# Designing a nanobody against an Alcanivorax DUF4224 protein

The target was a DUF4224 domain-containing protein from Alcanivorax.

Target sequence: MTSMRFLTEAELEHLTGYRAPSCQRRELLTMGIRFFTRPKDGHPVVLHEDVAATQKKSTKGREPAWQKAS

Starting nanobody, numbered sequentially along the chain: QVQLQESGGGLVQAGGSLRLSCAASGRTSGIYRMGWFRQAPGKEREFVAAVNLIIGATYYADSVKGRFTISRDNAKNTVFLQMNSLKPEDTAVYYCAGARTGGAYDDAERYNYWGKGTQVTVSS

Predicted complex (target, then binder):
């Protein structure tokens, strides 16, 4: 891939459930997804890879062995 | 409201294949990830596979990697689970689930909507 890919307006609306920029930004913060804000209108700009970076496996039940001693 | 409807379950011999479908209907806006979980009698519900509907990334439980493939058709609000090389231990009720909330893709508590399930039985 030779270029960065941003979410389209439709993808952003699908991801956040909102069309309004302020609601979209709030939801992105809640989801922990990095975004940039367009100065002109406040619309968030989100990279495809930044959505991918938040897709994580559960850490439930993973305690380091050294913590058992305390 | 959101409704998830599974189909494609049934009885199959070991080594065989099945394809499950999950159709989502209603207010699906904000559902950005869909997954499959399964539960055998007397066992805990287990993560099987998930797909992010925005970016297309897929995730699998170690027990099904290489045998199962999750895919999606966003135009039809449908996800699929292609299950190949089936084993008797794959026997379970398979549930489709949809997530609107962030969090771990394999954590059932992070999925907001659930189908009623479809039975998959693999005979030896």
């Amino acid at each position: 891939m030779t270029s960065m890919r941003f979410l389209t307006e439709a993808e952003l609306e699908h991801l956040t459930g909102y069309r309004a920029p302020s609601c979209q930004r709030r939801e992105l913060l809640t989801m922990g997804i990095r975004f940039f804000t367009r100065p002109k209108d406040g619309h968030p700009v989100v990279l495809h890879e930044d959505v991918a970076a938040t897709q994580k496996k559960s850490t439930k039940g993973r305690e380091p062995a050294w913590q058992k001693a305390s | 409201q959101v409704q998830l409807q599974e189909s494609g379950g049934g009885l199959v011999q070991a080594g065989g294949s099945l394809r499950l479908s999950c159709a989502a209907s209603g207010r699906t806006s904000g559902i950005y990830r869909m997954g499959w979980f399964r539960q055998a009698p007397g066992k805990e519900r287990e993560f099987v596979a998930a797909v992010n509907l925005i970016i297309g990334a897929t995730y699998y439980a170690d027990s099904v990697k290489g045998r199962f493939t999750i895919s999606r058709d966003n135009a039809k609000n449908t996800v699929f689970l292609q299950m190949n090389s089936l084993k008797p231990e794959d026997t379970a009720v398979y549930y489709c689930a949809g997530a609107r909330t962030g969090g771990a893709y394999d954590d059932a508590e992070r999925y907001n909507y659930w189908g009623k399930g479809t039975q998959v039985t693999v005979s030896s």

All structures, and all verdicts on whether a mutation strengthened, weakened or preserved binding, were computed rather than measured.

## CDR2 and CDR3

Step 1 introduced I55A and Y59Q in the binder's CDR2 and G103R in CDR3. Should these be adopted, the prediction ran, the target would be held far more weakly. I55 had rested against the target's helical residues H48, V51 and A52, Y59 had lain against target Q55, and G103 had grazed target K56. The variant could not be placed reliably. Lost packing and a new positive charge near a lysine were both plausible causes. The starting design remained the incumbent, the best so far and the basis for the next step.

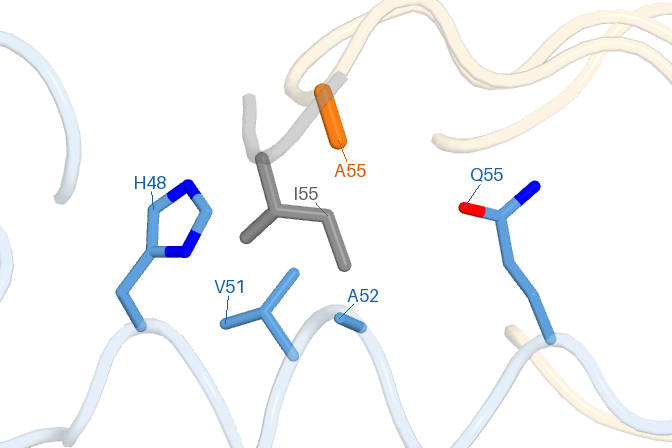
I55A beside target H48, V51, A52 and Q55, with the old side chain in gray, the new one in orange and target residues in blue. Here and below, any dashes link polar atoms that lie close in one sampled model; the description keeps to bonds found in a majority of the models.

Step 2 made the single CDR3 mutation T101R. Our model estimated that it greatly boosted binding. Neither threonine nor arginine kept a steady contact with the target, so the contacts did not explain the gain. The variant became the incumbent, and R101 was carried forward.

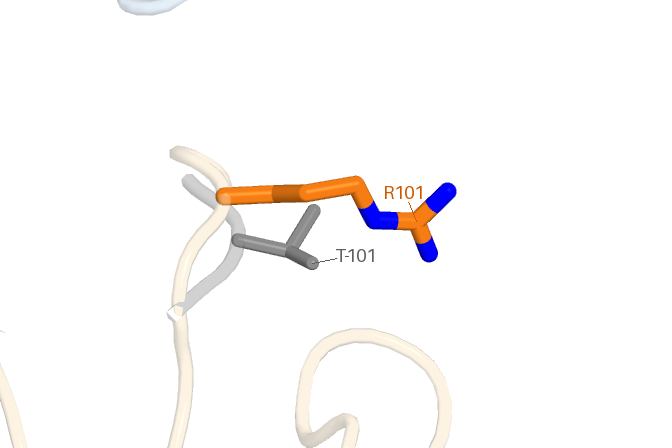
T101R, with no target residue near enough to be drawn.

## The three loops around target H14, L15 and K56

Step 3 combined G30D and Y32T in CDR1 with Y105R in CDR3. With these, the binder was predicted to hold the target far less firmly. G30 had shared a backbone hydrogen bond with target H14, and Y32 had covered target L15 and M31. Y105 had lain along target Q55, K56 and K57, bonding backbone to backbone with K56. No dependable complex emerged. Arginine may have suited those lysines poorly, but all three mutations altered residues in contact with the target.

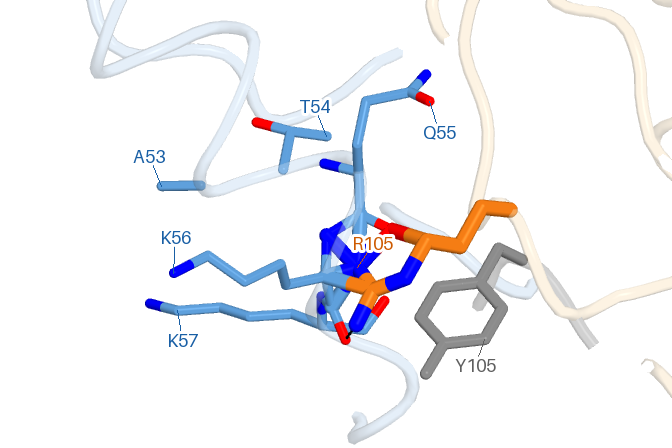
Y105R beside the target stretch from A53 to K57.

Step 4 tried I54F in CDR2 with Y105Q and E109D in CDR3. Were they adopted, a much weaker hold was to be expected. I54 had nestled against target L7, H14 and L15, and E109 had formed a salt bridge with target K60. The new contacts could not be established. Phenylalanine might have crowded its site, glutamine lacked the flat ring of Y105, and aspartate had less reach than glutamate.

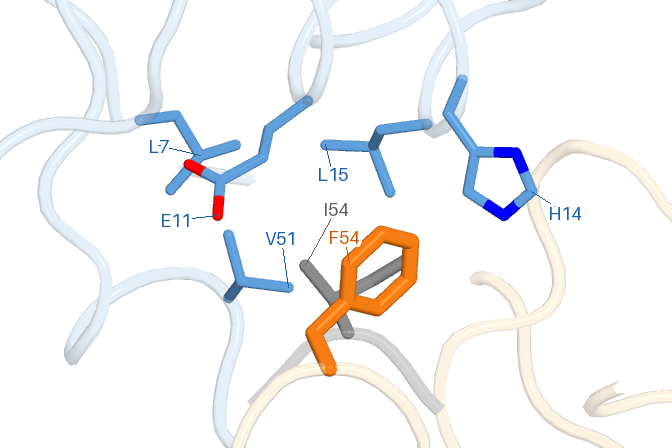
I54F among target L7, E11, H14, L15 and V51.

Step 5 joined I54F to Y32M in CDR1 and R100K in CDR3. Our model estimated that the set sharply diminished binding. Binder Y32 and I54 had both touched target L15, while R100 had only brushed target M31. The variant had no trustworthy placement. Keeping a side chain hydrophobic or positive was apparently not enough at one or more of these positions.

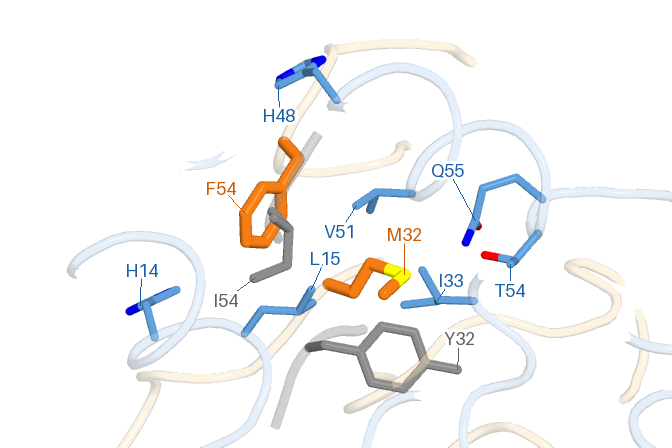
I54F and Y32M with target H14, L15, I33, H48, V51, T54 and Q55.

Step 6 made S29L in CDR1 and A104S and D107N in CDR3. With them, the modelled binder held the target about as firmly as before. L29 settled against target E13, H14 and G17, which serine had only skimmed. S104 kept its packing against target K57 and S58 and added hydrogen bonds to the S58 backbone and to E63. N107 exchanged faint contact with target S58 and K60 for faint contact with E63.

Elsewhere, binder D106 gained a hydrogen bond to target S58, and binder R110 gained a salt bridge to target E63 and a hydrogen bond to the Q67 backbone. Binder E109 lost its bridge to target K60. The added contacts brought no net predicted benefit, so the incumbent stayed.

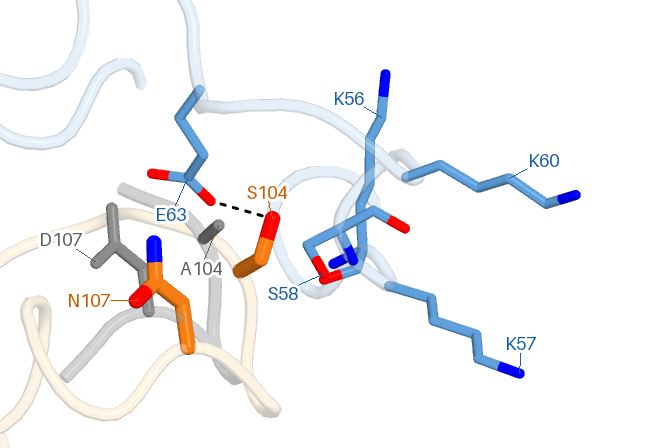
A104S and D107N near target K56, K57, S58, K60 and E63.

## CDR1 and CDR2 along the target helices and Q55

Step 7 brought together S29Q and G30V in CDR1 and N52Y in CDR2. Should they be adopted, the model indicated, the target would be held far more weakly. S29 had made only glancing contacts, but G30 had bonded to the backbone of target H14, and N52 had hydrogen-bonded to target Q55. No reliable binding arrangement was found. Valine may have restricted a backbone that needed glycine's freedom, or tyrosine may have been too large to replace asparagine.

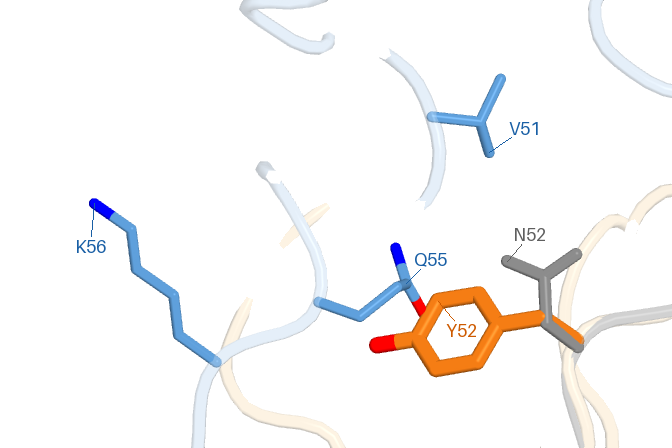
N52Y near target V51, Q55 and K56, with the variant laid onto the earlier design's pose.

Step 8 tested I55V alone in CDR2. Our model estimated that it greatly diminished binding. Valine is only one carbon smaller than the isoleucine that had met target H48, V51 and A52, yet the binder could no longer be positioned with confidence. This helical surface seemed to need the full reach of isoleucine, a reading consistent with the alanine variant in step 1.

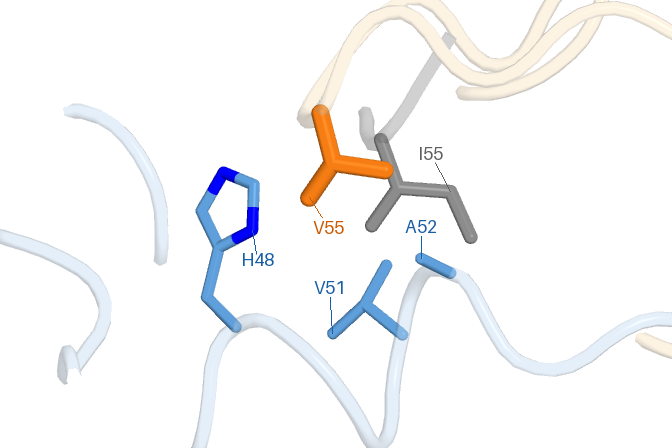
I55V facing target H48, V51 and A52.

Step 9 combined I31L and Y32T in CDR1 with G103A in CDR3. With these, the binder was expected to hold the target much less firmly. The I31 backbone had hydrogen-bonded to target H14, Y32 had covered target L15 and M31, and G103 had grazed target T54 and K56. The new interface was unresolved. Every variant lacking Y32 had now fared badly, which suggested that its ring mattered, although it was never mutated alone.

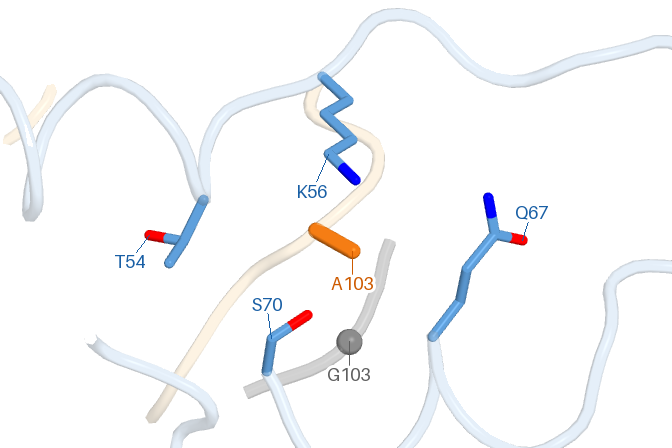
G103A with target T54, K56, Q67 and S70.

Step 10 placed I54P in CDR2. Were it adopted, the predicted hold on the target would be far weaker. Isoleucine had fitted against target L7, H14 and L15, whereas the proline variant gave no credible complex. Proline has less reach, lacks a backbone NH and constrains the chain, so it could have spoiled both the packing and the loop's shape.

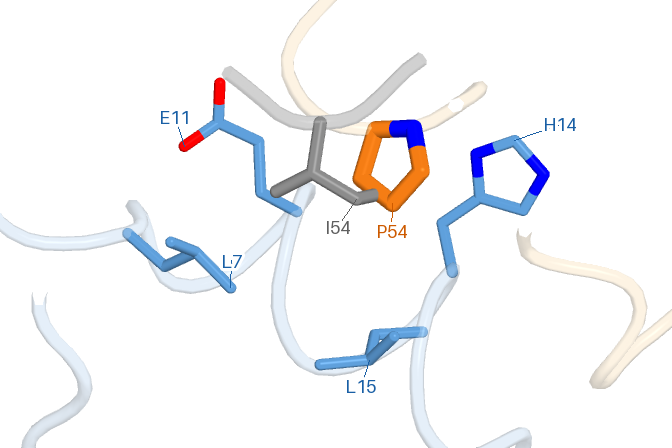
I54P beside target L7, E11, H14 and L15.

Step 11 examined Y59V, also in CDR2. By our model's estimate, it diminished binding severely. The tyrosine had lain against target Q55, and with valine the binder's placement became uncertain. A broad ring can offer a flat face to a glutamine side chain, and a short, branched residue probably could not supply that surface.

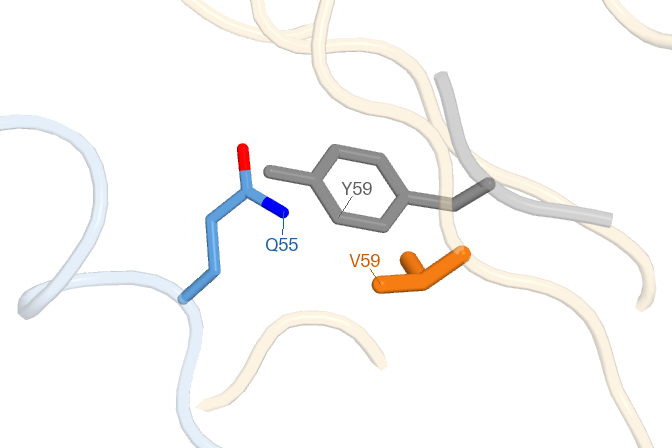
Y59V next to target Q55.

Step 12 made the CDR2 mutation N52V. With it, the modelled binder held the target far less firmly. Valine still touched target Q55 but could not make asparagine's hydrogen bond. Binder Y32 gained packing against target V51 and hydrogen bonds to the V51 backbone and to T54. Meanwhile, binder G30 lost its backbone bond to target H14, binder L53 lost its packing there, and binder A104 came away from target K57. The bond from N52 to Q55 may therefore have helped align the whole interface. The incumbent still carried only T101R.

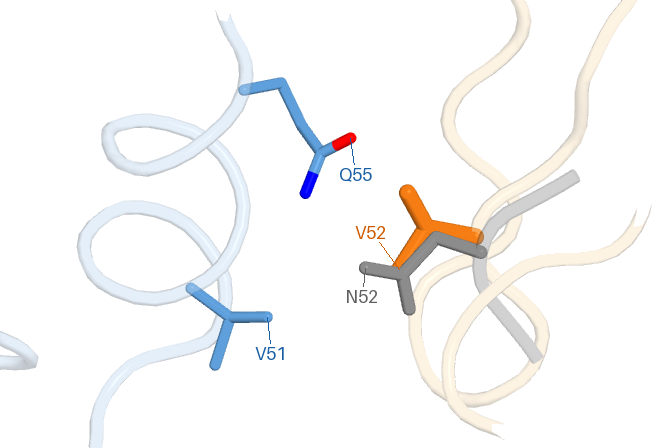
N52V beside target V51 and Q55.

## CDR3 and its flanks

Step 13 introduced D106Y, E109Y and N112R in CDR3. Should these be adopted, the calculation suggested, the target would be held much more weakly. D106 had sat against target K57 and S58 and hydrogen-bonded to the S58 backbone, E109 had paired with target K60, and N112 had had no lasting contact. The variant yielded no dependable structure of the complex. Removing two acids and adding an arginine probably made CDR3 a poorer partner for this lysine-rich stretch.

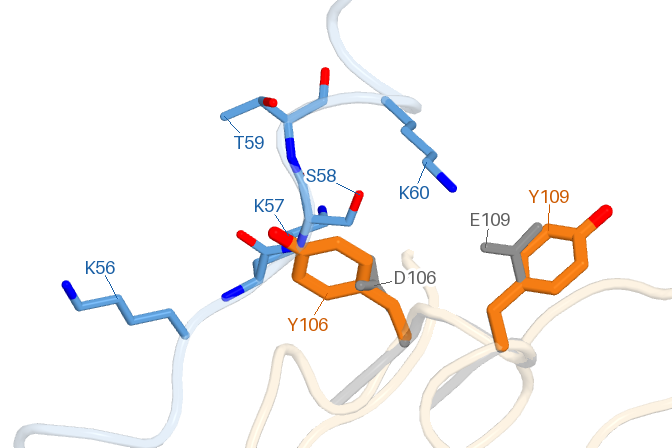
D106Y and E109Y along target K56 to K60, with the variant laid onto the earlier design's pose.

Step 14 combined the reversion R101T with R110L and N112D. Our model estimated that together they greatly diminished binding. None of the three original residues had touched the target steadily, and the variant could not be placed reliably, so contacts offered no explanation. Losing R101 fitted the lesson of step 2, but the other mutations may have contributed.

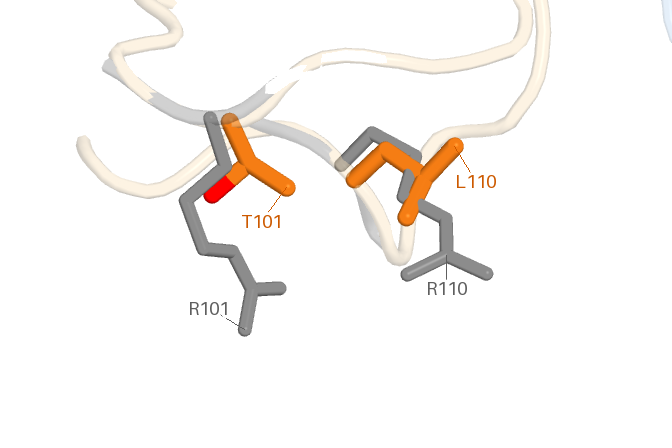
R101T and R110L, with no target residue close enough to be shown.

Step 15 tried G103Q, Y105Q and D106S. With them, the binder was predicted to hold the target far less firmly. G103 had lightly touched target T54 and K56, while Y105 and D106 together had followed target Q55 to S58 and bonded to its backbone. No convincing interface replaced this one. As in steps 3, 4 and 13, disturbing this aromatic and acidic pair accompanied a large predicted loss, though neither residue was tested alone.

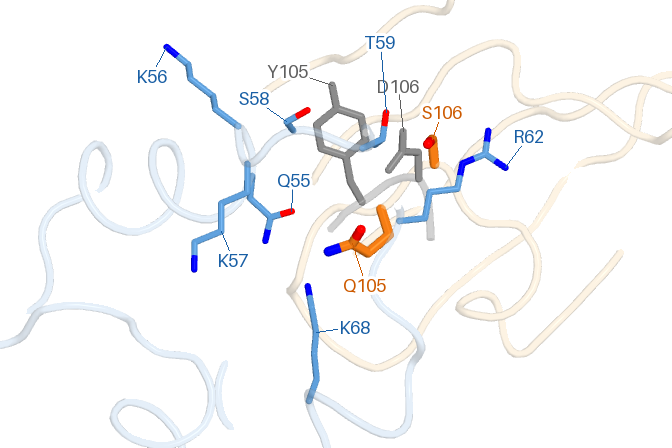
Y105Q and D106S with target Q55 to T59, R62 and K68.

Step 16 tested R100V alone. Were it adopted, the target would be expected to be held far more weakly. R100 had merely brushed target M31, and the variant's contacts could not be assigned. So faint a contact did not account for the result. The arginine may instead have supported the conformation of CDR3.

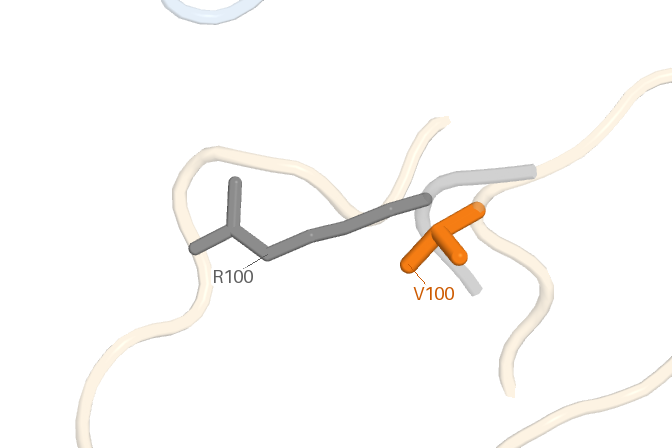
R100V, with no target residue within drawing range.

## The rim near target E13 and M31

Step 17 made S29R in CDR1, Y59F in CDR2 and G102M in CDR3. Our model estimated that the combination boosted binding. Where serine had skimmed the surface, R29 lay against target E13 and formed a salt bridge with it, although it also approached the like charge of target R19. F59 preserved the packing against target Q55, suggesting that the ring mattered more than the hydroxyl. M102 reached across target M31 and I33, a hydrophobic pair of which glycine had only grazed M31. Binder A104 lost its packing against target K57.

The salt bridge and the added nonpolar contact were both plausible sources of the gain, but this step could not separate them. All three mutations entered the new incumbent.

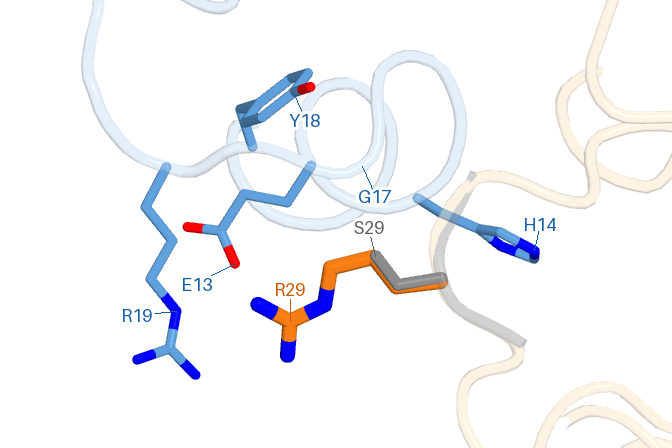
S29R beside target E13, H14, G17, Y18 and R19.

Step 18 applied R29P to that incumbent. With it, the modelled binder held the target less firmly. Proline rested against target G17 and gave up both the packing and the salt bridge with target E13. This suggested that pairing with E13 was worthwhile despite the nearby R19, although proline's rigid backbone might also have carried a cost. R29 was retained.

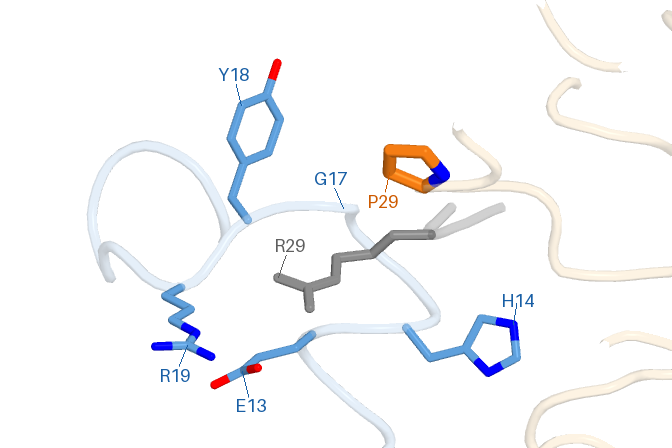
R29P beside target E13, H14, G17, Y18 and R19.

## The whole interface

The best design came from step 17 and carried S29R, Y59F, T101R and G102M. It was predicted to bind far better than the starting nanobody, with moderate confidence in the modelled interface.

Final sequence: QVQLQESGGGLVQAGGSLRLSCAASGRTRGIYRMGWFRQAPGKEREFVAAVNLIIGATFYADSVKGRFTISRDNAKNTVFLQMNSLKPEDTAVYYCAGARRMGAYDDAERYNYWGKGTQVTVSS

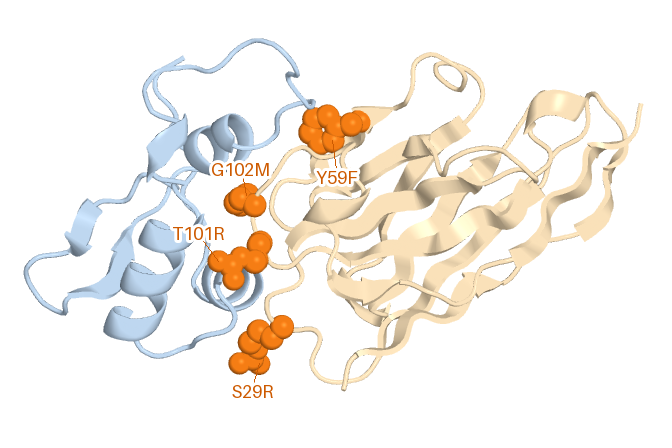
The whole final complex, with the target in pale blue, the binder in pale orange and the side chains that differ from the start as orange spheres.

The predictions favored a closely fitted CDR2. Binder I54 met target L7, H14 and L15, and binder I55 met target H48, V51 and A52. Target Q55 was best served by a small hydrogen-bonding residue at binder position 52 and an aromatic ring at 59, with a further hydrogen bond from binder R33. Proline at 54, or valine at 52, 55 or 59, was each enough to cause a large predicted loss.

In CDR1, the favored design had arginine at 29 facing target E13, backbone bonds from G30 and I31 to target H14, and Y32 over target L15 and M31. In CDR3, it had methionine at 102 against target M31 and I33, with aromatic Y105 and acidic D106 along target Q55 to S58. Most of these preferences rested on combined mutations and were less certain. Single mutations supported the arginines at binder positions 100 and 101, even though they made little or no contact with the target.

Overall, the predictions favored keeping the central contacts and both of those arginines while adding complementary charge and nonpolar surface at the rim. They argued against trimming the hydrophobic contacts, putting proline at 29 or 54, and stripping acidic residues from the part of CDR3 that faced the target's lysines.